# Shaping a nanobody against a Streptomyces phosphopantetheine-binding protein

The target, a phosphopantetheine-binding protein from Streptomyces or possibly one domain of it: MINASPVNHEPEQGVVMSQASAESSALERLLEVISDTLEMEVKDGSVSFLGLGGDSLAAIIVAETLREEGLIVEIGDIFSDMPLERVATALQAP

The starting binder, a nanobody: QVQLVESGGGLVQAGGTLKLSCAASGSISSIIIMAWYRQAPGKQRELVASISRSGRTFYADSVKGRFTISKDNAENTLYLRMNSLKPEDTAVYYCKAVERRGNGLVHYWGQGTQVTVSS

A model of the two together, with the target as the first chain:
């Protein structure tokens, strides 16, 4: 009658990431590339590249990095005040 | 790891021409972009021109029409040809490379080469 179930092991520790949330989304990948390019941690898609202080070379690096992964974005969409979450909706496969 | 060595700097009269080189060595197959930056005394470092692995180029407005970036893939060398030089082009010029490593990027800088344009 004891030991109904070992409930404390898996659920709490598994919240860190589901397999669906671990798969790269366009926004998630855009933020990772921008973070690496600007050498800062960017988790908020509501900010803009210009608002983060990104310059034109940084935008070029981001666009070229994504292009090599098969994700097409215009440099002008990145190098702007457009929210990054909106930039992510403009990413296209070639 | 990537090593960048700039050369070709020097003193030149206004209106003159100079060609900078940046020899890249090491694990260069993963370089996705190379660029020239410059820094004048008392000013922030600024982008001059860049070229991607696929050959796409960008130029700062202050140098468009006067400067040409190019690369020689066989020699793994980046060039900057500077025409119609002006005193305001006086700066230390730095080569930059960006390497893709896995999902991330690694940034490399050269040591710089001095360009001085006299009036």
């Amino acid at each position: 009658m004891i030991n109904a179930s070992p409930v404390n092991h898996e659920p709490e520790q598994g919240v860190v990431m589901s397999q669906a949330s671990a798969e790269s989304s366009a926004l998630e990948r855009l933020l990772e590339v921008i973070s690496d390019t600007l050498e800062m941690e960017v988790k908020d898609g509501s900010v803009s590249f210009l608002g983060l202080g990104g310059d034109s070379l940084a935008a070029i690096i981001v666009a070229e990095t994504l292009r090599e992964e098969g994700l097409i974005v215009e440099i002008g969409d990145i190098f702007s005040d457009m929210p990054l979450e909106r930039v992510a909706t403009a990413l296209q496969a070639p | 790891q990537v090593q960048l060595v700039e050369s070709g700097g020097g003193l030149v009269q206004a209106g003159g021409t100079l060609k900078l080189s940046c020899a890249a060595s090491g694990s260069i197959s993963s370089i996705i972009i190379m660029a020239w930056y410059r820094q004048a005394p008392g000013k922030q470092r600024e982008l001059v021109a860049s070229i991607s692995r696929s050959g796409r180029t960008f130029y700062a407005d202050s140098v468009k029409g006067r400067f040409t970036i190019s690369k020689d893939n066989a020699e793994n060398t980046l060039y900057l040809r500077m025409n119609s030089l002006k005193p305001e082009d006086t700066a230390v010029y730095y080569c930059k490379a960006v390497e893709r490593r896995g999902n991330g990027l690694v940034h490399y800088w050269g040591q710089g080469t001095q360009v001085t344009v006299s009036s």

The site is largely helical. The target presents a hydrophobic patch of Leu57, Ile60 and Ile61 beside an acidic stretch of Glu64, Glu68 and Glu69, with Arg29 and Arg67 nearby. Numbering is sequential along each chain and follows no antibody scheme.

Every structure and binding effect here is computed, and none is measured. Each candidate mutates the baseline, the best binder so far, and is compared with it.

## Alanine 35 to phenylalanine

Does alanine 35 to phenylalanine strengthen or weaken the complex? It is predicted to weaken it greatly. This CDR1 alanine rests against target Leu57, and with the ring in its place no reliable binding arrangement emerges. There is probably too little room.

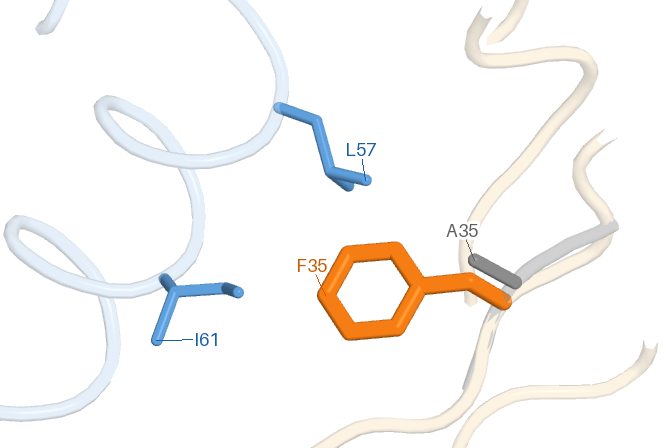
Alanine 35 to phenylalanine near target Leu57 and Ile61, with the old side chain gray, the new one orange and the target's residues blue. Dashes in these pictures mark polar contacts in a single prediction; only those that persist from model to model count as bonds in the text.

## Isoleucine 33 to valine

Does the isoleucine 33 to valine candidate retain less affinity than the baseline? No, it is predicted to retain about the same. In CDR1, isoleucine meets target Ile61, while valine meets both Ile61 and Leu57. Either branched hydrocarbon seems to suit the patch, and the baseline stays.

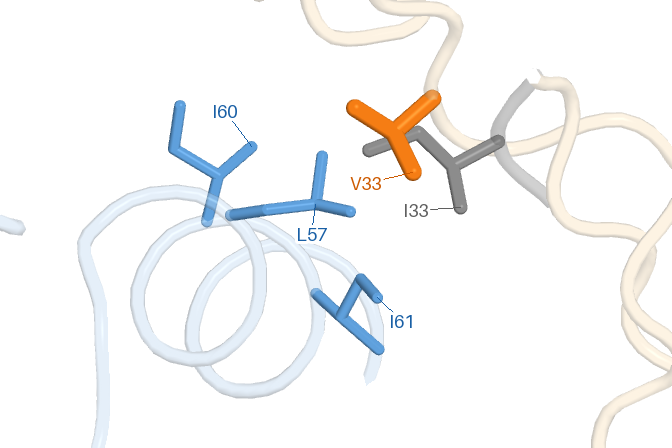
Isoleucine 33 to valine beside target Leu57, Ile60 and Ile61.

## Glycine 104 to alanine

Does glycine 104 to alanine do anything to binding at all? Yes, it weakens predicted binding. Both residues only graze target Asp36, so the contacts offer little explanation. CDR3 may need glycine's backbone freedom here.

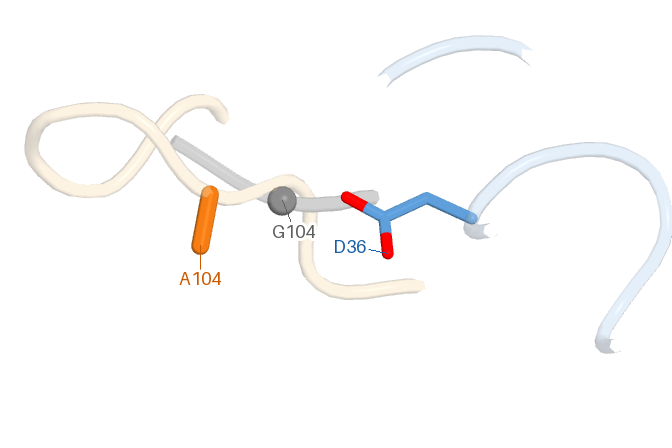
Glycine 104 to alanine near target Asp36.

## Asparagine 103 to tryptophan

Is binding diminished with asparagine 103 to tryptophan? Yes, the model has it diminished. A backbone hydrogen bond from this CDR3 position to target Arg29 gives way to tryptophan lying against Arg29 and Glu69. The added bulk apparently fails to repay the lost bond.

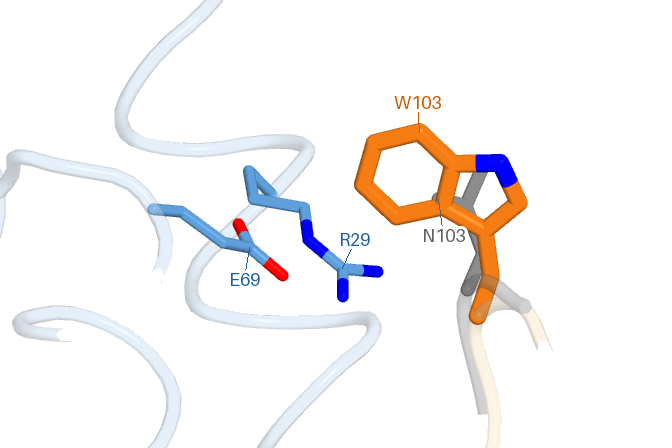
Asparagine 103 to tryptophan beside target Arg29 and Glu69.

## Isoleucine 32 to arginine

Does isoleucine 32 to arginine strengthen or weaken the complex? It is expected to weaken it sharply. The CDR1 isoleucine lies against target Thr65 and Glu68, whereas the arginine candidate finds no dependable placement. A nearby acid does not guarantee that a positive charge will fit.

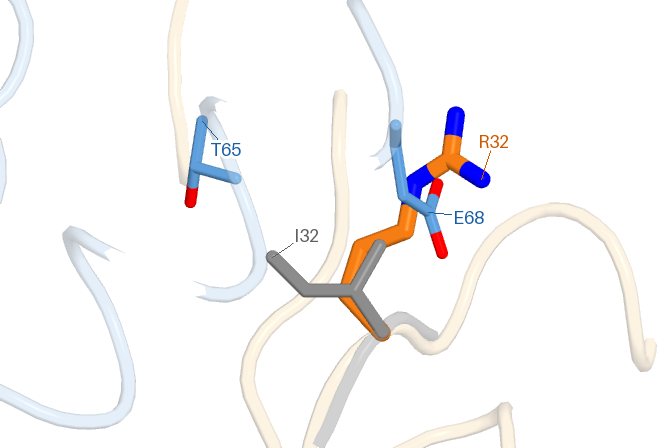
Isoleucine 32 to arginine, overlaid on the earlier pose, with target Thr65 and Glu68.

## Arginine 100 to phenylalanine

Does the arginine 100 to phenylalanine candidate retain less affinity? Yes, far less, by prediction. Though close to the like charge of target Arg29, this CDR3 arginine forms a salt bridge with Glu69 and a hydrogen bond to the Thr65 backbone. Phenylalanine can do neither, which may be why its docking is uncertain.

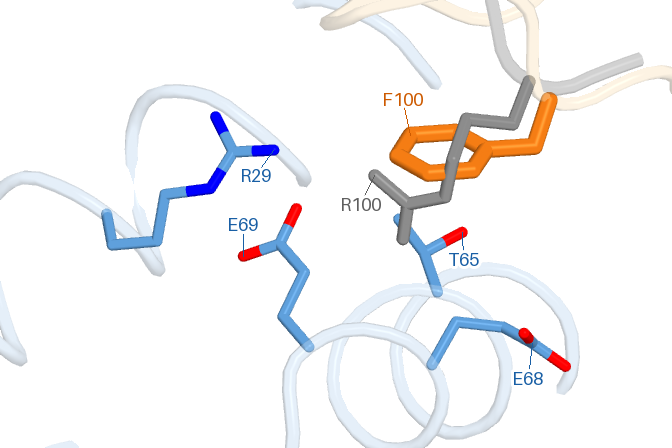
Arginine 100 to phenylalanine among target Arg29, Thr65, Glu68 and Glu69.

## Serine 52 to valine

Does serine 52 to valine do anything to binding? Yes, it strengthens modelled binding and becomes the baseline. Both CDR2 residues touch target Glu64, but valine may fit better against the glutamate's hydrocarbon stem. Elsewhere, binder Ile33 gains contact with target Leu57, while binder Ile32 leaves Thr65 and Glu68.

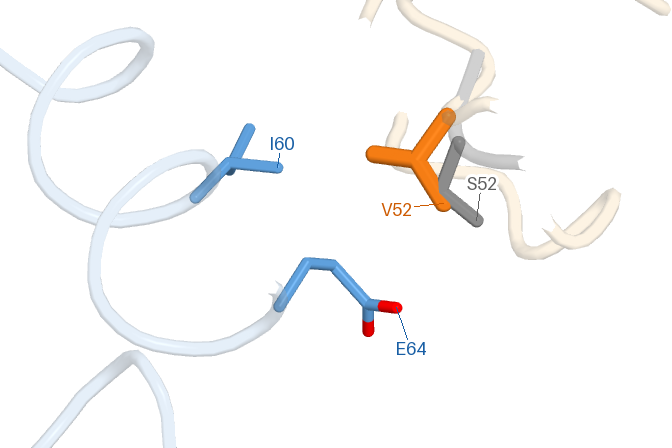
Serine 52 to valine beside target Ile60 and Glu64.

## Isoleucine 33 to lysine

Is binding diminished with isoleucine 33 to lysine? Yes, severely in the prediction. Isoleucine now nestles among target Leu57, Ile60 and Ile61, and lysine leaves no convincing complex. Burying a charge in that greasy patch is likely costly.

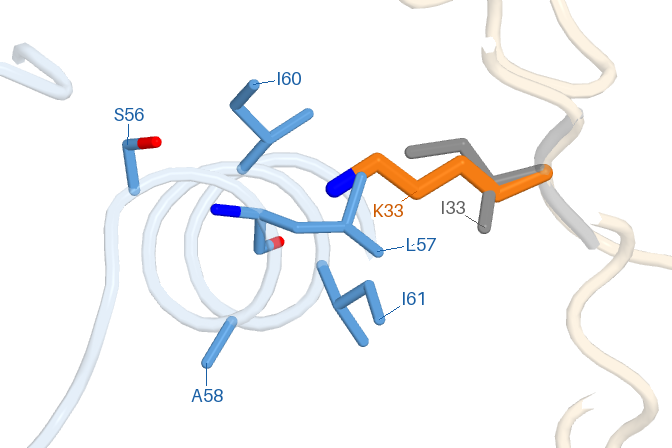
Isoleucine 33 to lysine, overlaid on the earlier pose, with target Ser56, Leu57, Ala58, Ile60 and Ile61.

## Serine 50 to glycine

Does serine 50 to glycine strengthen or weaken the complex? It weakens the computed complex. The CDR2 serine brushes target Leu57 and Ile60, while glycine keeps no lasting contact. The binder shifts and its Ile33 loses those same residues, suggesting that serine helps seat its neighbors.

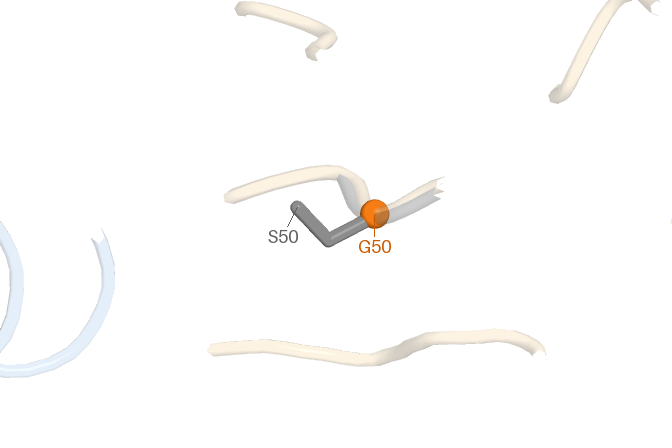
Serine 50 to glycine, with the old binder overlaid on the new pose and no target residue near enough to draw.

## Isoleucine 31 to phenylalanine, isoleucine 33 to valine and histidine 107 to arginine

With isoleucine 31 to phenylalanine, isoleucine 33 to valine and histidine 107 to arginine, does the candidate retain less affinity? No, it is predicted to hold more, and all three join the baseline. CDR1 position 31 has no stable target contact either way, and Val33 keeps target Leu57 and Ile61 but loses Ile60. In CDR3, where histidine had no firm partner, Arg107 forms a salt bridge with target Glu39 and a hydrogen bond to the Thr37 backbone. Those bonds are a plausible cause, but this candidate cannot apportion the credit.

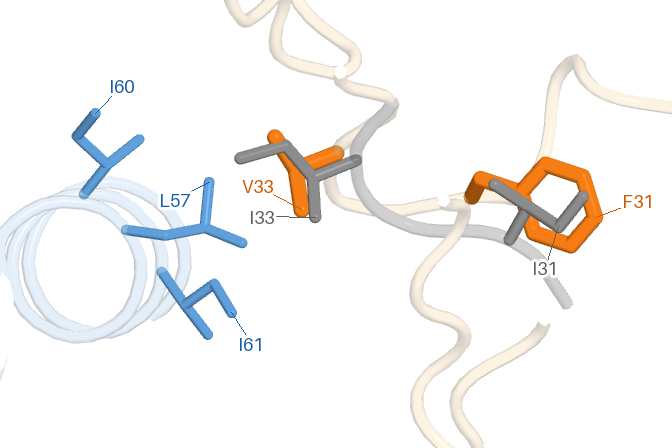
Isoleucine 33 to valine and isoleucine 31 to phenylalanine, with target Leu57, Ile60 and Ile61.

## Serine 50 to aspartate

Does serine 50 to aspartate do anything to binding? Yes, it greatly weakens predicted binding. Where serine skims target Leu57 and Ile60, aspartate presses on Leu57. Closer contact probably hurts when it puts a negative charge against hydrocarbon.

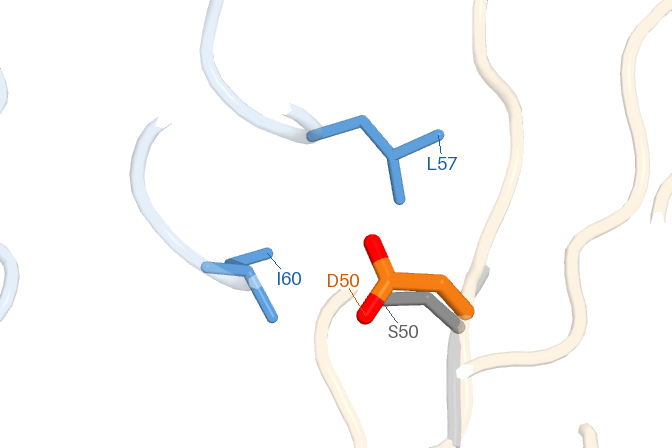
Serine 50 to aspartate beside target Leu57 and Ile60.

## Arginine 107 to phenylalanine

Is binding diminished with arginine 107 to phenylalanine? Yes, it is expected to fall. The bonds to target Glu39 and Thr37 vanish, and the ring only skirts those residues and Ile61. This supports a contribution from arginine's charge and hydrogen bonding.

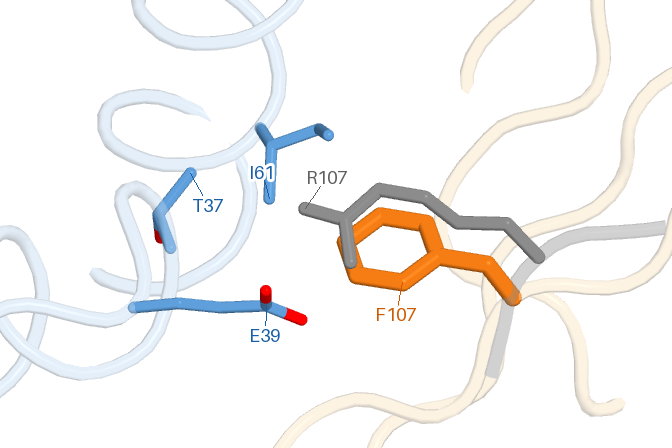
Arginine 107 to phenylalanine near target Thr37, Glu39 and Ile61.

## Valine 52 to serine

Does returning valine 52 to serine strengthen or weaken the complex? It is predicted to weaken it greatly. Serine keeps contact with target Glu64 and even adds a hydrogen bond, while binder Phe58 loses target Ile75. Valine's shape seems to be worth more than that bond.

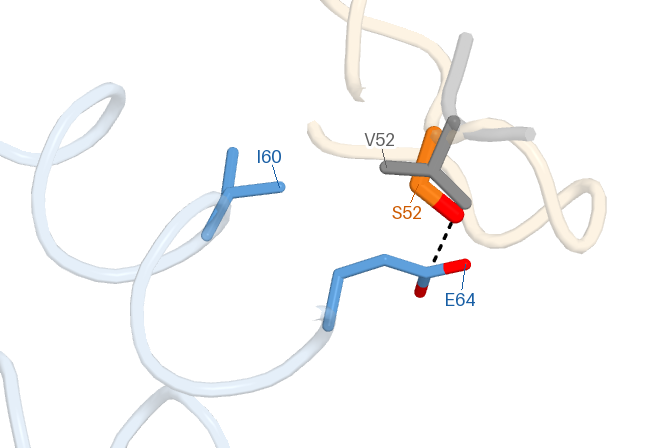
Valine 52 to serine beside target Ile60 and Glu64.

## Lysine 96 to tyrosine

Does the lysine 96 to tyrosine candidate retain less affinity? No, computed affinity is about the same, so lysine stays. Either residue at the base of CDR3 leans on target Leu57, suggesting that the charge is dispensable.

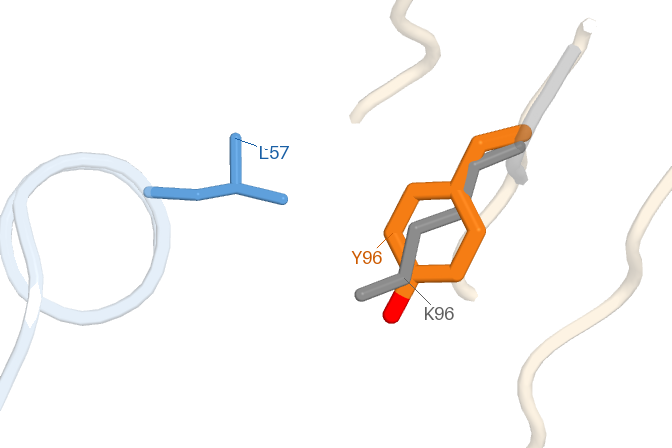
Lysine 96 to tyrosine beside target Leu57.

## Alanine 35 to isoleucine

Does alanine 35 to isoleucine do anything to binding? Yes, modelled binding drops steeply. A light touch on target Leu57 becomes a light touch on Ile61, while binder Val33 loses Leu57 and binder Ser54 loses its hydrogen bond to target Glu64. As with phenylalanine, extra bulk seems to disturb the fit.

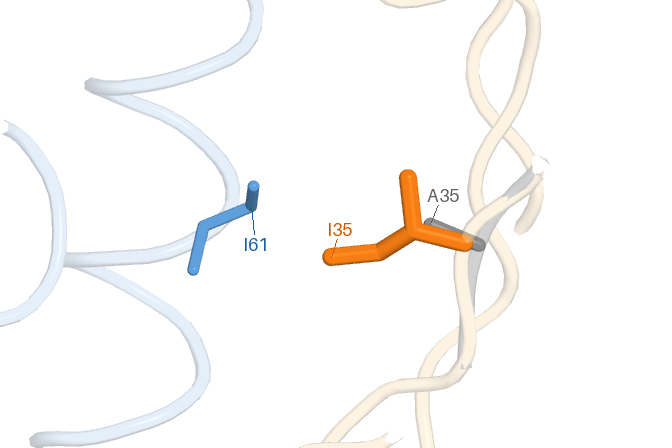
Alanine 35 to isoleucine near target Ile61, with the old binder overlaid on the new pose.

## Valine 52 to histidine, arginine 53 to lysine and leucine 105 to valine

Is binding diminished with valine 52 to histidine, arginine 53 to lysine and leucine 105 to valine? Yes, heavily in the prediction, with no trustworthy pose. In the baseline, Val52 meets target Glu64, Arg53 forms a salt bridge with Glu68, and Leu105 covers Thr37 and Ile61. No single mutation can be blamed.

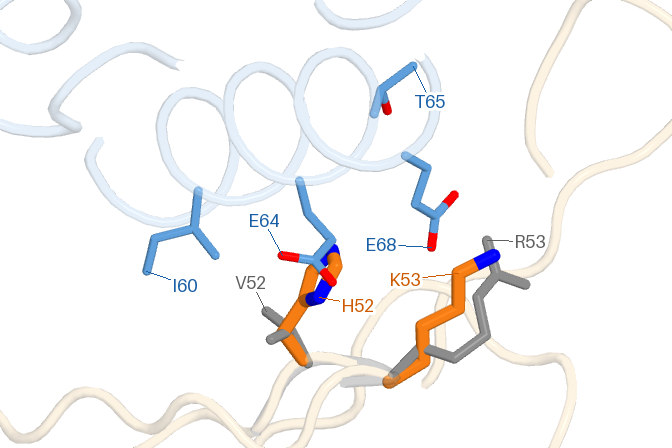
Valine 52 to histidine and arginine 53 to lysine, overlaid on the earlier pose, with target Ile60, Glu64, Thr65 and Glu68.

## Valine 52 to lysine

Does valine 52 to lysine strengthen or weaken the complex? It is expected to weaken it badly. Valine sits against target Glu64, and although lysine offers the opposite charge, the model cannot place this candidate reliably. The position appears to prefer something compact and nonpolar.

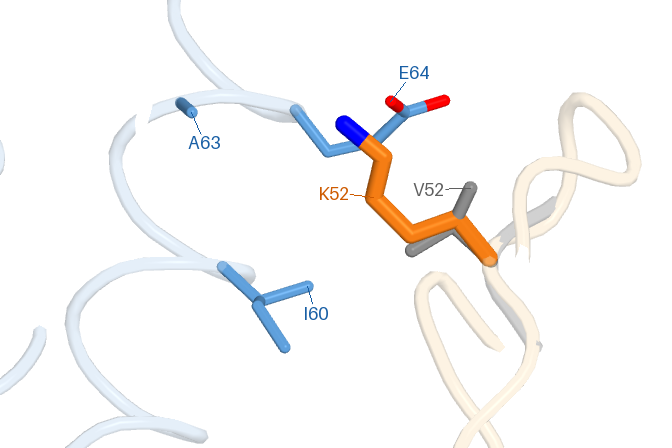
Valine 52 to lysine, overlaid on the earlier pose, with target Ile60, Ala63 and Glu64.

## Isoleucine 32 to asparagine

Does the isoleucine 32 to asparagine candidate retain less affinity? Yes, much less is predicted. Isoleucine now rests on target Glu64 and Thr65, and asparagine holds no consistent contact. Together with the arginine result, this suggests a need for hydrocarbon even beside polar partners.

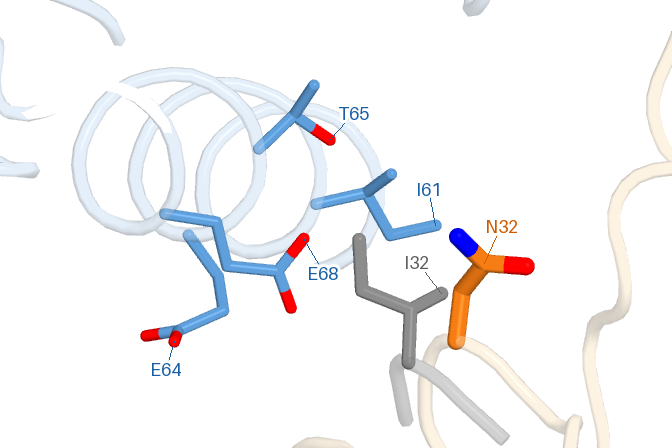
Isoleucine 32 to asparagine near target Ile61, Glu64, Thr65 and Glu68.

## Leucine 105 to phenylalanine

Does leucine 105 to phenylalanine do anything to binding? Yes, it strengthens predicted binding and is kept. The CDR3 ring preserves leucine's contacts with target Thr37 and Ile61 and also reaches Asp36. The broader coverage seems to outweigh the loss of a hydrogen bond from binder Arg100 to target Thr65.

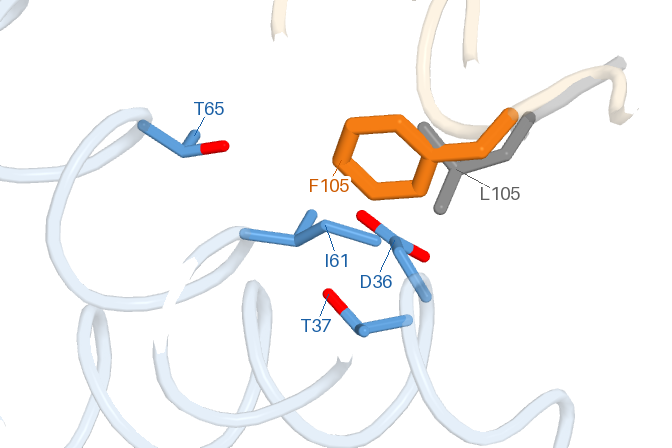
Leucine 105 to phenylalanine beside target Asp36, Thr37, Ile61 and Thr65.

## What this target wants

The best design carries Phe31, Val33, Val52, Phe105 and Arg107, and is predicted to bind far better than the start: QVQLVESGGGLVQAGGTLKLSCAASGSISSFIVMAWYRQAPGKQRELVASIVRSGRTFYADSVKGRFTISKDNAENTLYLRMNSLKPEDTAVYYCKAVERRGNGFVRYWGQGTQVTVSS

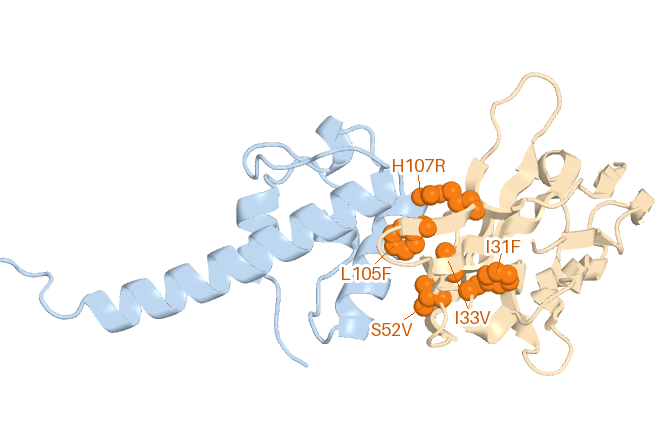
The final complex, with the target pale blue, the binder pale orange and side chains that differ from the start as orange spheres.

The predictions favor a close-fitting hydrophobic center. Binder position 33 suits valine or isoleucine against target Leu57 and Ile61, position 105 gains from an aromatic ring, and positions 32 and 52 do best with branched hydrocarbons beside target Glu64. Binder Tyr37, Leu47, Phe58 and Val98 also cover the patch, though none was varied.

Around that center, they favor arginines that reach acids: binder Arg100 to target Glu69 and Arg107 to Glu39. Binder Arg53 and Arg56 pair similarly with target Glu68 and Glu64, but neither was tested alone.

The predictions also favor keeping the binder's Ala35, Ser50, Asn103 and Gly104. They argue against bulk at 35, charge at 32, 33, 50 or 52, small polar residues at 32 or 52, and trading the arginines at 100 or 107 for rings.